# A helical minibinder against a pyridoxamine 5'-phosphate oxidase family protein

The target, a family member from Cellvibrionales: MNAKLKGPWSEQQIADFFAESVFPLRLAAVAPDGFPVVASLWYLLQGDTLHCVSHQDSRLIGLLRDNDRVGFELAPNEPPYHGVRGQGIATLSPLGERDTLEKLLVRYLGDTNSTLAQWLLSRQAEEILIAIKPSRLFSWDYRQRMEDVAT

The starting binder: SKSMTPKQIKQLAEALVELLKEDNFNTKQAQKVIDFLMNMEHKNLKDLLVLVVKKAGLDITEAQIEALVFSDDMKQKFIEFIVEYVASQ

Computed backbone of the complex, before any changes:
């Protein structure tokens, strides 16, 4: 990644954390009135960019067309506390024939065989790819300190 | 009327859960779907619920579904019925 890093994790540890985690990414966008708007999105890491999808008519896509600056966080909701937060630039494009949605369905649902997954895939033409290139990443990890005190 | 009754909201919630069960979703996967629905854009949620109504043969109109999707109170009742039904299985 070509991002500024802070905290205990290396670039590879951050990439591994994004790759193995299956809880949603919390994404913050800026509305025209200056208020932040937060959404939860399924994500995957592709190279050095975070990929999400959203419907072309969603409020989030409208906000990102106006202001491409985003904040985000990925962390579990319970102890032990660890995670990554950051900021970056979101680039929007039609999802087209990309397999991003299929990959997201596999990551979060296990496969694409369900009626829900097939329905979502049938609507792929209405989806927008959100490609987030991080500029800053900040990690924290209290798991290793807890492990260090065990026997 | 244009609004769904509590009974209709319950029927819709149960029909959604039954669709998930037909696809062999376990409780953890069902929770992920419920979380996804909580964050789904209104048009996508409406279109999904229209599909559920059609597959289950429910007497619920598209206008009633739209009213649910745009009402925080009715969405909250819908989710409560989903949780209740899942717990009863």
């Amino acid at each position: 990644m070509n991002a500024k890093l802070k905290g205990p994790w290396s670039e590879q540890q951050i990439a591994d954390f994004f790759a193995e985690s299956v809880f949603p990414l919390r994404l913050a966008a800026v509305a025209p009135d200056g208020f932040p708007v937060v959404a939860s999105l399924w994500y995957l890491l592709q190279g050095d960019t975070l990929h999400c999808v959203s419907h072309q008519d969603s409020r989030l896509i409208g906000l990102l067309r106006d202001n491409d600056r985003v904040g985000f966080e990925l962390a579990p909701n319970e102890p032990p506390y660890h995670g990554v937060r950051g900021q970056g630039i979101a680039t929007l494009s039609p999802l087209g024939e990309r397999d991003t949605l299929e990959k997201l369905l596999v990551r979060y649902l296990g496969d694409t065989n369900s009626t829900l997954a097939q329905w979502l895939l049938s609507r792929q033409a209405e989806e927008i790819l959100i490609a987030i290139k991080p500029s800053r990443l900040f990690s924290w990890d209290y798991r290793q300190r807890m492990e260090d005190v065990a026997t | 009327s244009k609004s769904m009754t509590p009974k209709q909201i319950k029927q819709l919630a149960e029909a959604l859960v039954e669709l998930l069960k037909e696809d062999n979703f376990n409780t953890k996967q069902a929770q992920k779907v419920i979380d996804f629905l909580m964050n789904m854009e209104h048009k996508n949620l409406k279109d999904l619920l229209v599909l559920v109504v059609k597959k289950a043969g429910l007497d619920i109109t598209e206008a009633q579904i739209e009213a649910l999707v745009f009402s925080d109170d009715m969405k909250q009742k819908f989710i409560e019925f989903i949780v209740e039904y899942v717990a009863s299985q």

The target site offers a helical face bearing Y108, L109, T115, L116, W119, L120 and R123. Beside it lie strands carrying S40, L41, H55 and E127, and loops carrying P24, W42 and S58. The binder meets it with its first three helices and their connecting loops.

All structures and outcomes here come from computed predictions, with no affinity measured. Each variant carries one or more swaps in the binder and is compared with the parent, the best design so far.

## Contacts along the target's helical face

The first variant combines F to T at position 36, D to N at 47 and L to V at 48. Predicted affinity decreases sharply, and no reliable pose emerges. In the parent, F36 lies against target W42 and L120, L48 against target L116 and W119, and D47 forms a salt bridge with target R123. Smaller side chains and a lost charge could each contribute. The parent stays.

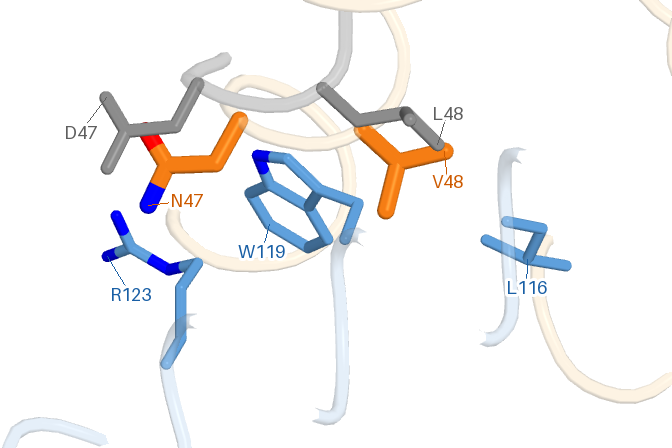
D to N at 47 and L to V at 48 near target L116, W119 and R123, with old side chains gray, new ones orange and target residues blue. Here and below, any dashes link polar atoms that lie close in one sampled model; some don't hold up in repeat predictions, and the text doesn't count them.

With D to N at position 23 alone, computed binding goes down and the placement becomes uncertain. Binder D23 touches target S114 and hydrogen bonds to both the backbone and side chain of target T115. The neutral amide may be a weaker acceptor in this setting, and the swap is dropped.

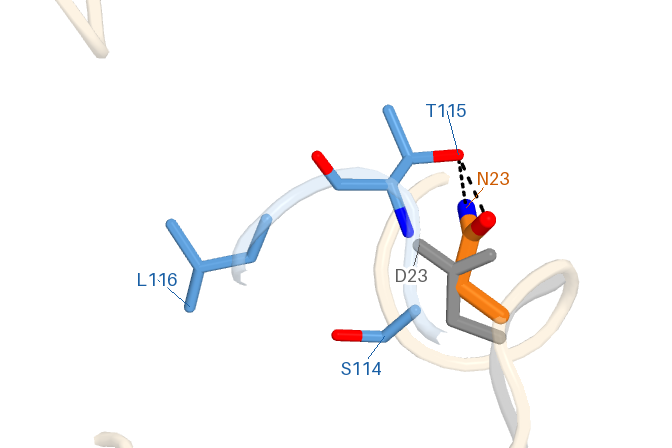
D to N at 23 beside target S114, T115 and L116.

A variant with L to K at position 19, D to Q at 23 and E to K at 41 comes out far behind in the prediction. The parent's L19 and D23 both meet target T115, while its E41 touches target S58. Added positive charge or glutamine's longer reach might disturb these contacts, but there is no dependable pose to inspect. None is kept.

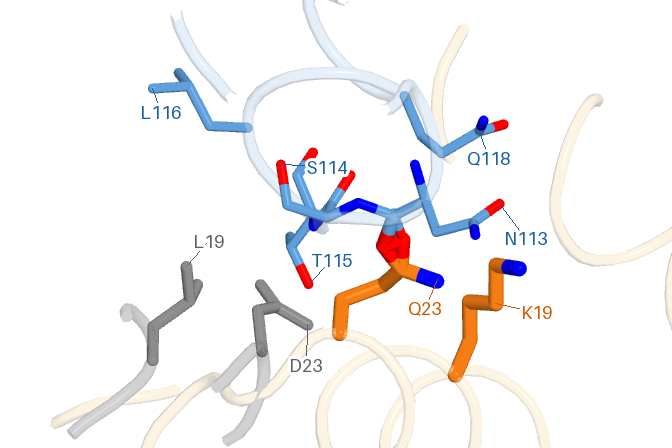
D to Q at 23 and L to K at 19 near target S114, T115 and L116.

Together, D to L at position 23, E to S at 41 and D to N at 47 are predicted to destabilize the complex greatly. The binder again finds no convincing placement. Leucine's side chain cannot hydrogen bond to target T115, and asparagine cannot form a salt bridge with target R123, so either loss may matter. The parent stands.

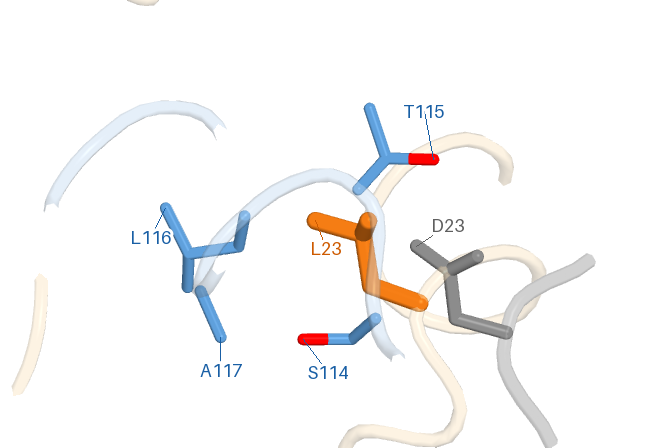
D to L at 23 near target S114, T115 and L116, with the variant laid onto the parent's pose.

## Around target P24, H55 and T115

Next come L to F at position 19, K to Y at 32 and L to F at 48. Predicted affinity increases, and this becomes the parent. Binder K32 hydrogen bonded to the backbone of target Y108, whereas Y32 rests against target V22, F23, P24 and Y108. Both phenylalanines keep the partners the leucines had. Covering a nonpolar patch with a ring is a plausible gain, though no swap is isolated.

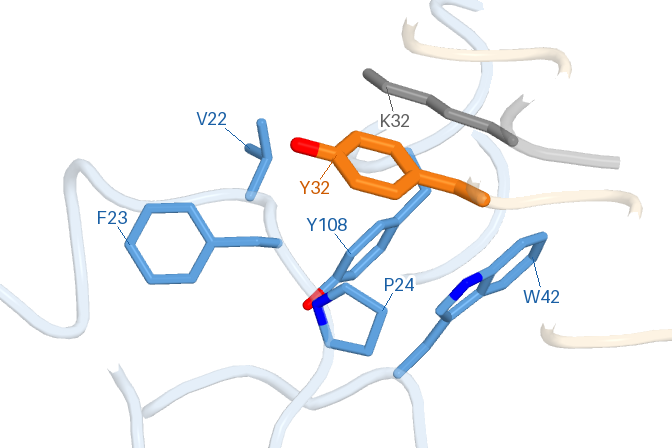
K to Y at 32 among target V22, F23, P24, W42 and Y108.

The pairing of E to A at position 41 and N to E at 44 comes out ahead in the prediction and is carried forward. Binder A41 retains contact with target H55 and S58 but leaves target D57, perhaps relieving repulsion between acids. Binder E44 still touches target H55 and W119, yet loses the hydrogen bond to target R123 and sits near the like-charged target E127. Its contacts offer no clear reason for the gain.

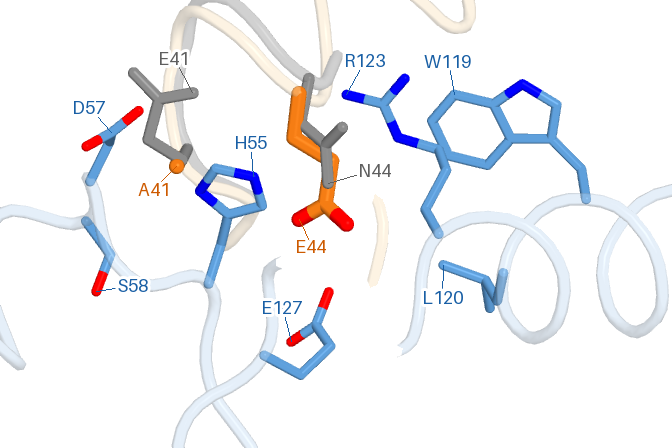
N to E at 44 and E to A at 41 near target H55, D57, S58, R123 and E127.

With D to N at position 23, Q to L at 64 and E to D at 80, computed binding goes up, and all three are kept. Binder N23 preserves the contact with target S114 and the hydrogen bond to the backbone of target T115. The other two make no lasting target contact. Elsewhere, binder Y32 gains a backbone hydrogen bond to target W42, and binder D35 reaches target S40. The same asparagine lowered predicted binding in the starting design, so its effect may depend on the surrounding sequence, or its companions may compensate.

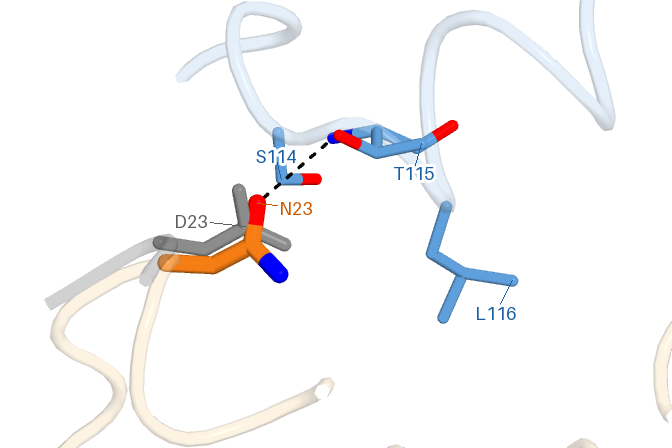
D to N at 23 next to target S114, T115 and L116.

## Binder helices 1 and 2

Combining F to T at position 19 with V to W at 33 decreases predicted affinity. Binder T19 still touches target T115, and W33 extends beyond target L116 to W42 and L109. However, binder N23 loses its hold on target S114 and T115, while binder E22 takes up hydrogen bonds to that threonine. The bulky ring may displace its neighbors, or T19 may cover too little. Neither is retained.

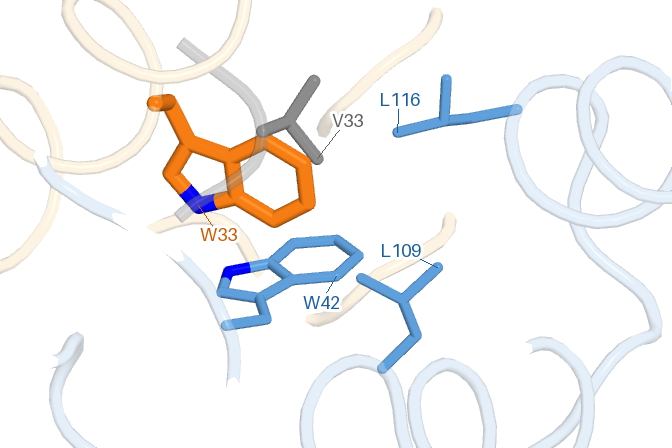
V to W at 33 among target W42, L109 and L116.

For D to T at position 35 with D to V at 47, computed binding drops steeply. The binder adopts a different pose, in which neither new residue stays in touch with the target. The parent's D35 met target S40 and its D47 paired with target R123, suggesting that one or both help set the orientation. The variant is discarded.

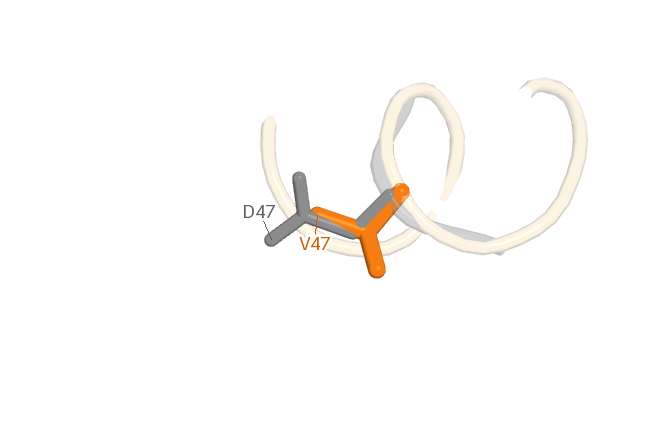
D to V at 47, with the parent laid onto the new pose and no target residue close enough to draw.

The swaps L to R at position 20, Y to K at 32 and F to M at 36 fall far behind in the prediction, leaving no trustworthy pose. They remove two rings that contact target W42, and put a charge where a leucine may support the binder's fold. The parent is unchanged.

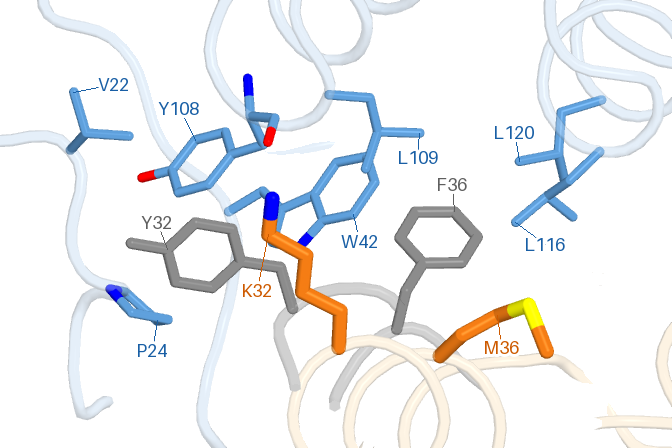
Y to K at 32 and F to M at 36 near target P24, W42, Y108 and L120, with the variant laid onto the parent's pose.

On its own, L to F at position 20 is predicted to stabilize the complex, giving a new parent. Neither side chain contacts the target consistently, so direct contacts do not explain the gain. Better packing within the binder is one possibility.

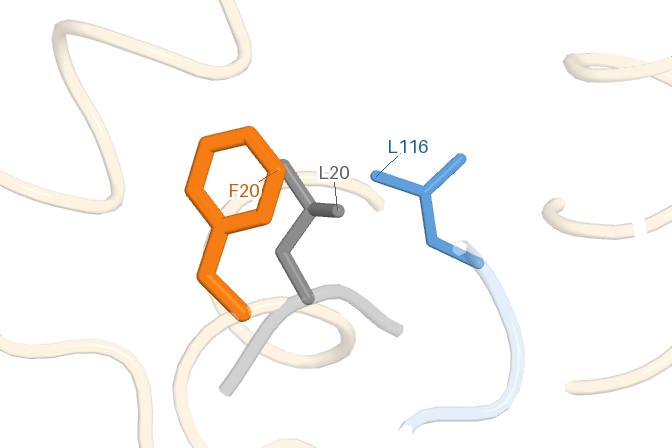
L to F at 20 near target L116.

## The target's strand and the binder's adjoining loop

With N to T at position 39, A to V at 41 and L to Q at 51, predicted affinity decreases greatly and the pose is unresolved. The parent's N39 hydrogen bonds to the backbone of target S40, its A41 sits against target H55, D57 and S58, and its L51 covers target W119. Branched residues may fit poorly at the first two sites, and glutamine is a polar substitute at the third. All are set aside.

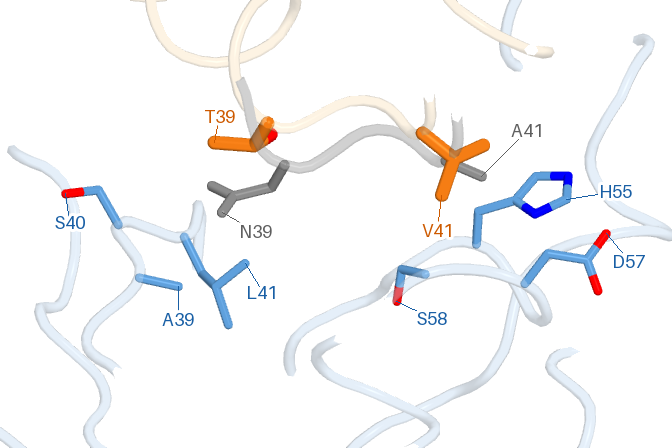
A to V at 41 and N to T at 39 near target S40, L41, H55, D57 and S58.

Another variant, N to F at position 39 with L to P at 51, is predicted to destabilize the complex severely. Binder F39 touches target A39 and S40 but loses the backbone hydrogen bond. Binder P51 no longer holds target W119, and proline may also distort helix 3. The parent remains.

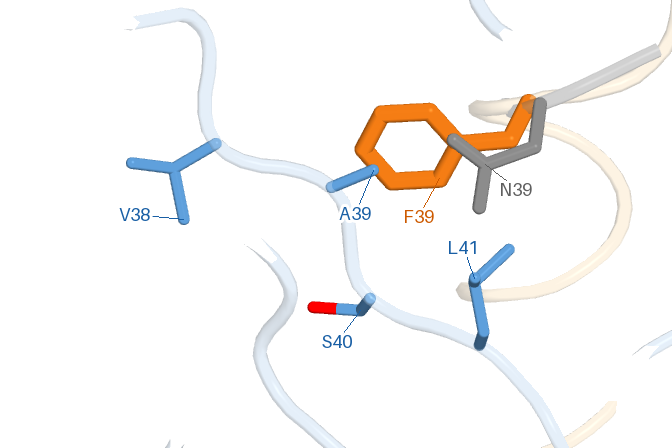
N to F at 39 beside target A39, S40 and L41.

The single swap M to A at position 40 sends computed binding far down and is not kept. Binder M40 only grazes target S58, W119 and L120, yet without it binder N39 also loses contact with target L41. Methionine may fill space that holds this loop in shape.

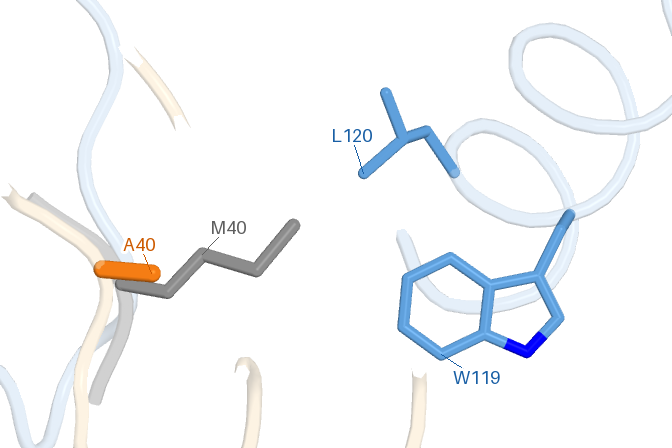
M to A at 40 near target W119 and L120.

## Binder helix 3 against target W119 and R123

Taken together, D to Q at position 47, F to I at 48 and K to D at 55 come out far behind in the prediction, without a credible pose. They remove the charge paired with target R123, shrink the side chain on target L116 and W119, and reverse a charge near target T115. Their separate effects are unknown, and none goes forward.

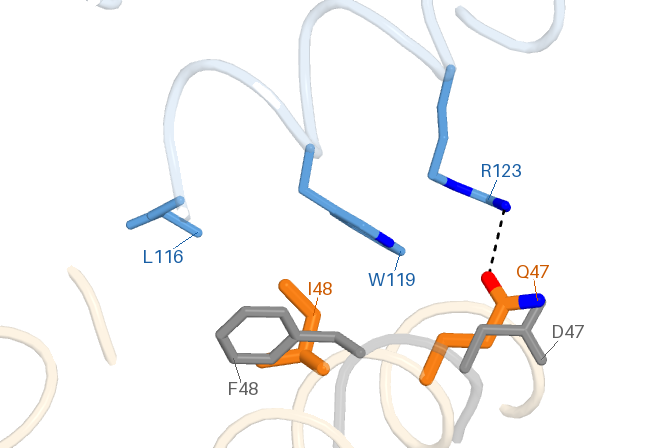
D to Q at 47 and F to I at 48 near target L116, W119 and R123.

With P to D at position 6, Q to P at 29 and F to L at 48, predicted affinity increases, and the variant becomes the parent. Binder D6 makes no lasting target contact, and P29 gives up glutamine's hydrogen bond to the backbone of target L109. Binder L48 keeps target W119 but leaves target L116, which binder F20 and N23 now reach, the latter with a hydrogen bond to its backbone. The smaller leucine or a stiffer loop may let helix 1 settle closer.

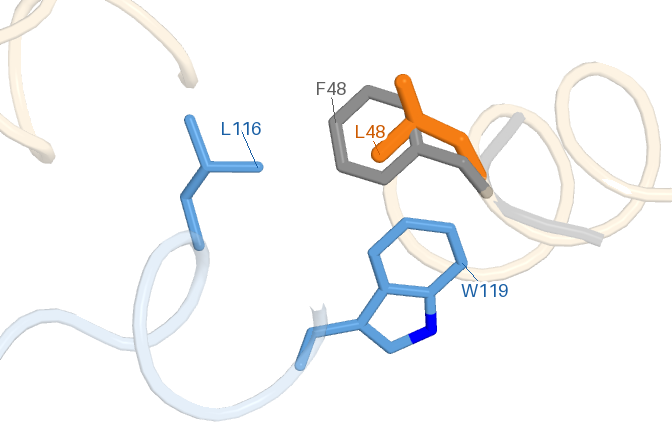
F to L at 48 beside target L116 and W119.

Pairing E to R at position 44 with L to I at 48 lowers computed binding substantially, so the parent stays. Binder R44 gains salt bridges to target E126 and E127 but approaches the positive target R123, against which binder D47 stops packing. Binder I48 still touches target W119. Repulsion between the arginines, or isoleucine's branching within a helix, may outweigh the new ion pairs.

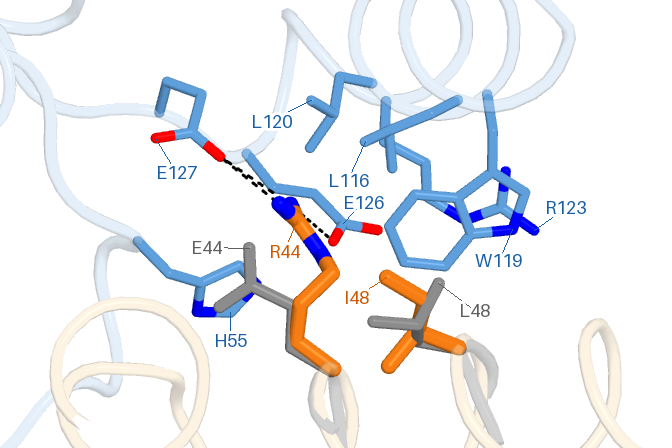
E to R at 44 and L to I at 48 near target W119, R123, E126 and E127.

## The assembled interface

The best design overall is the variant that introduced D6 and P29 and restored L48. It has a confident predicted interface and comes out far ahead of the start in the prediction.

Its sequence: SKSMTDKQIKQLAEALVEFFKENNFNTKPAQYVIDFLMNMAHKELKDLLVLVVKKAGLDITEALIEALVFSDDMKQKFIDFIVEYVASQ

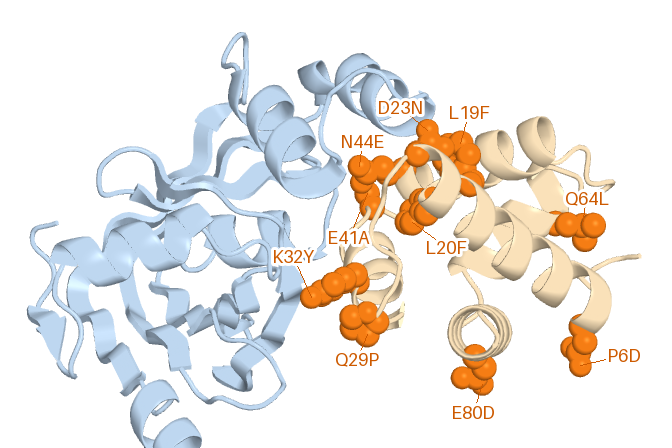
The whole final complex, with the target pale blue, the binder pale orange and side chains that differ from the start as orange spheres.

## What this target wants

The predictions favor nonpolar cover over the target's exposed rings and leucines. Binder F19 and F20 meet target L116, F25 and F36 meet target W42, and Y32 meets target P24. Binder M40, L48 and L51 gather on target W119. Single swaps support phenylalanine over leucine at 20 and methionine over alanine at 40, while most other preferences are inferred from combinations.

Around this core, the favored designs use short polar side chains. Binder position 23 takes aspartate or, depending on context, asparagine to bond with the backbone at target T115. Binder D35 and N39 engage target S40, and D47 pairs with target R123. A small alanine suits binder position 41, and glutamate is tolerated at 44.

The predictions disfavor variants that neutralize binder position 47, replace F36 or N39, shrink M40, or put valine or isoleucine at 48. Tryptophan at 33, arginine at 44 and glutamine or proline at 51 also warrant caution, as added contacts do not make up for disturbing those already in place.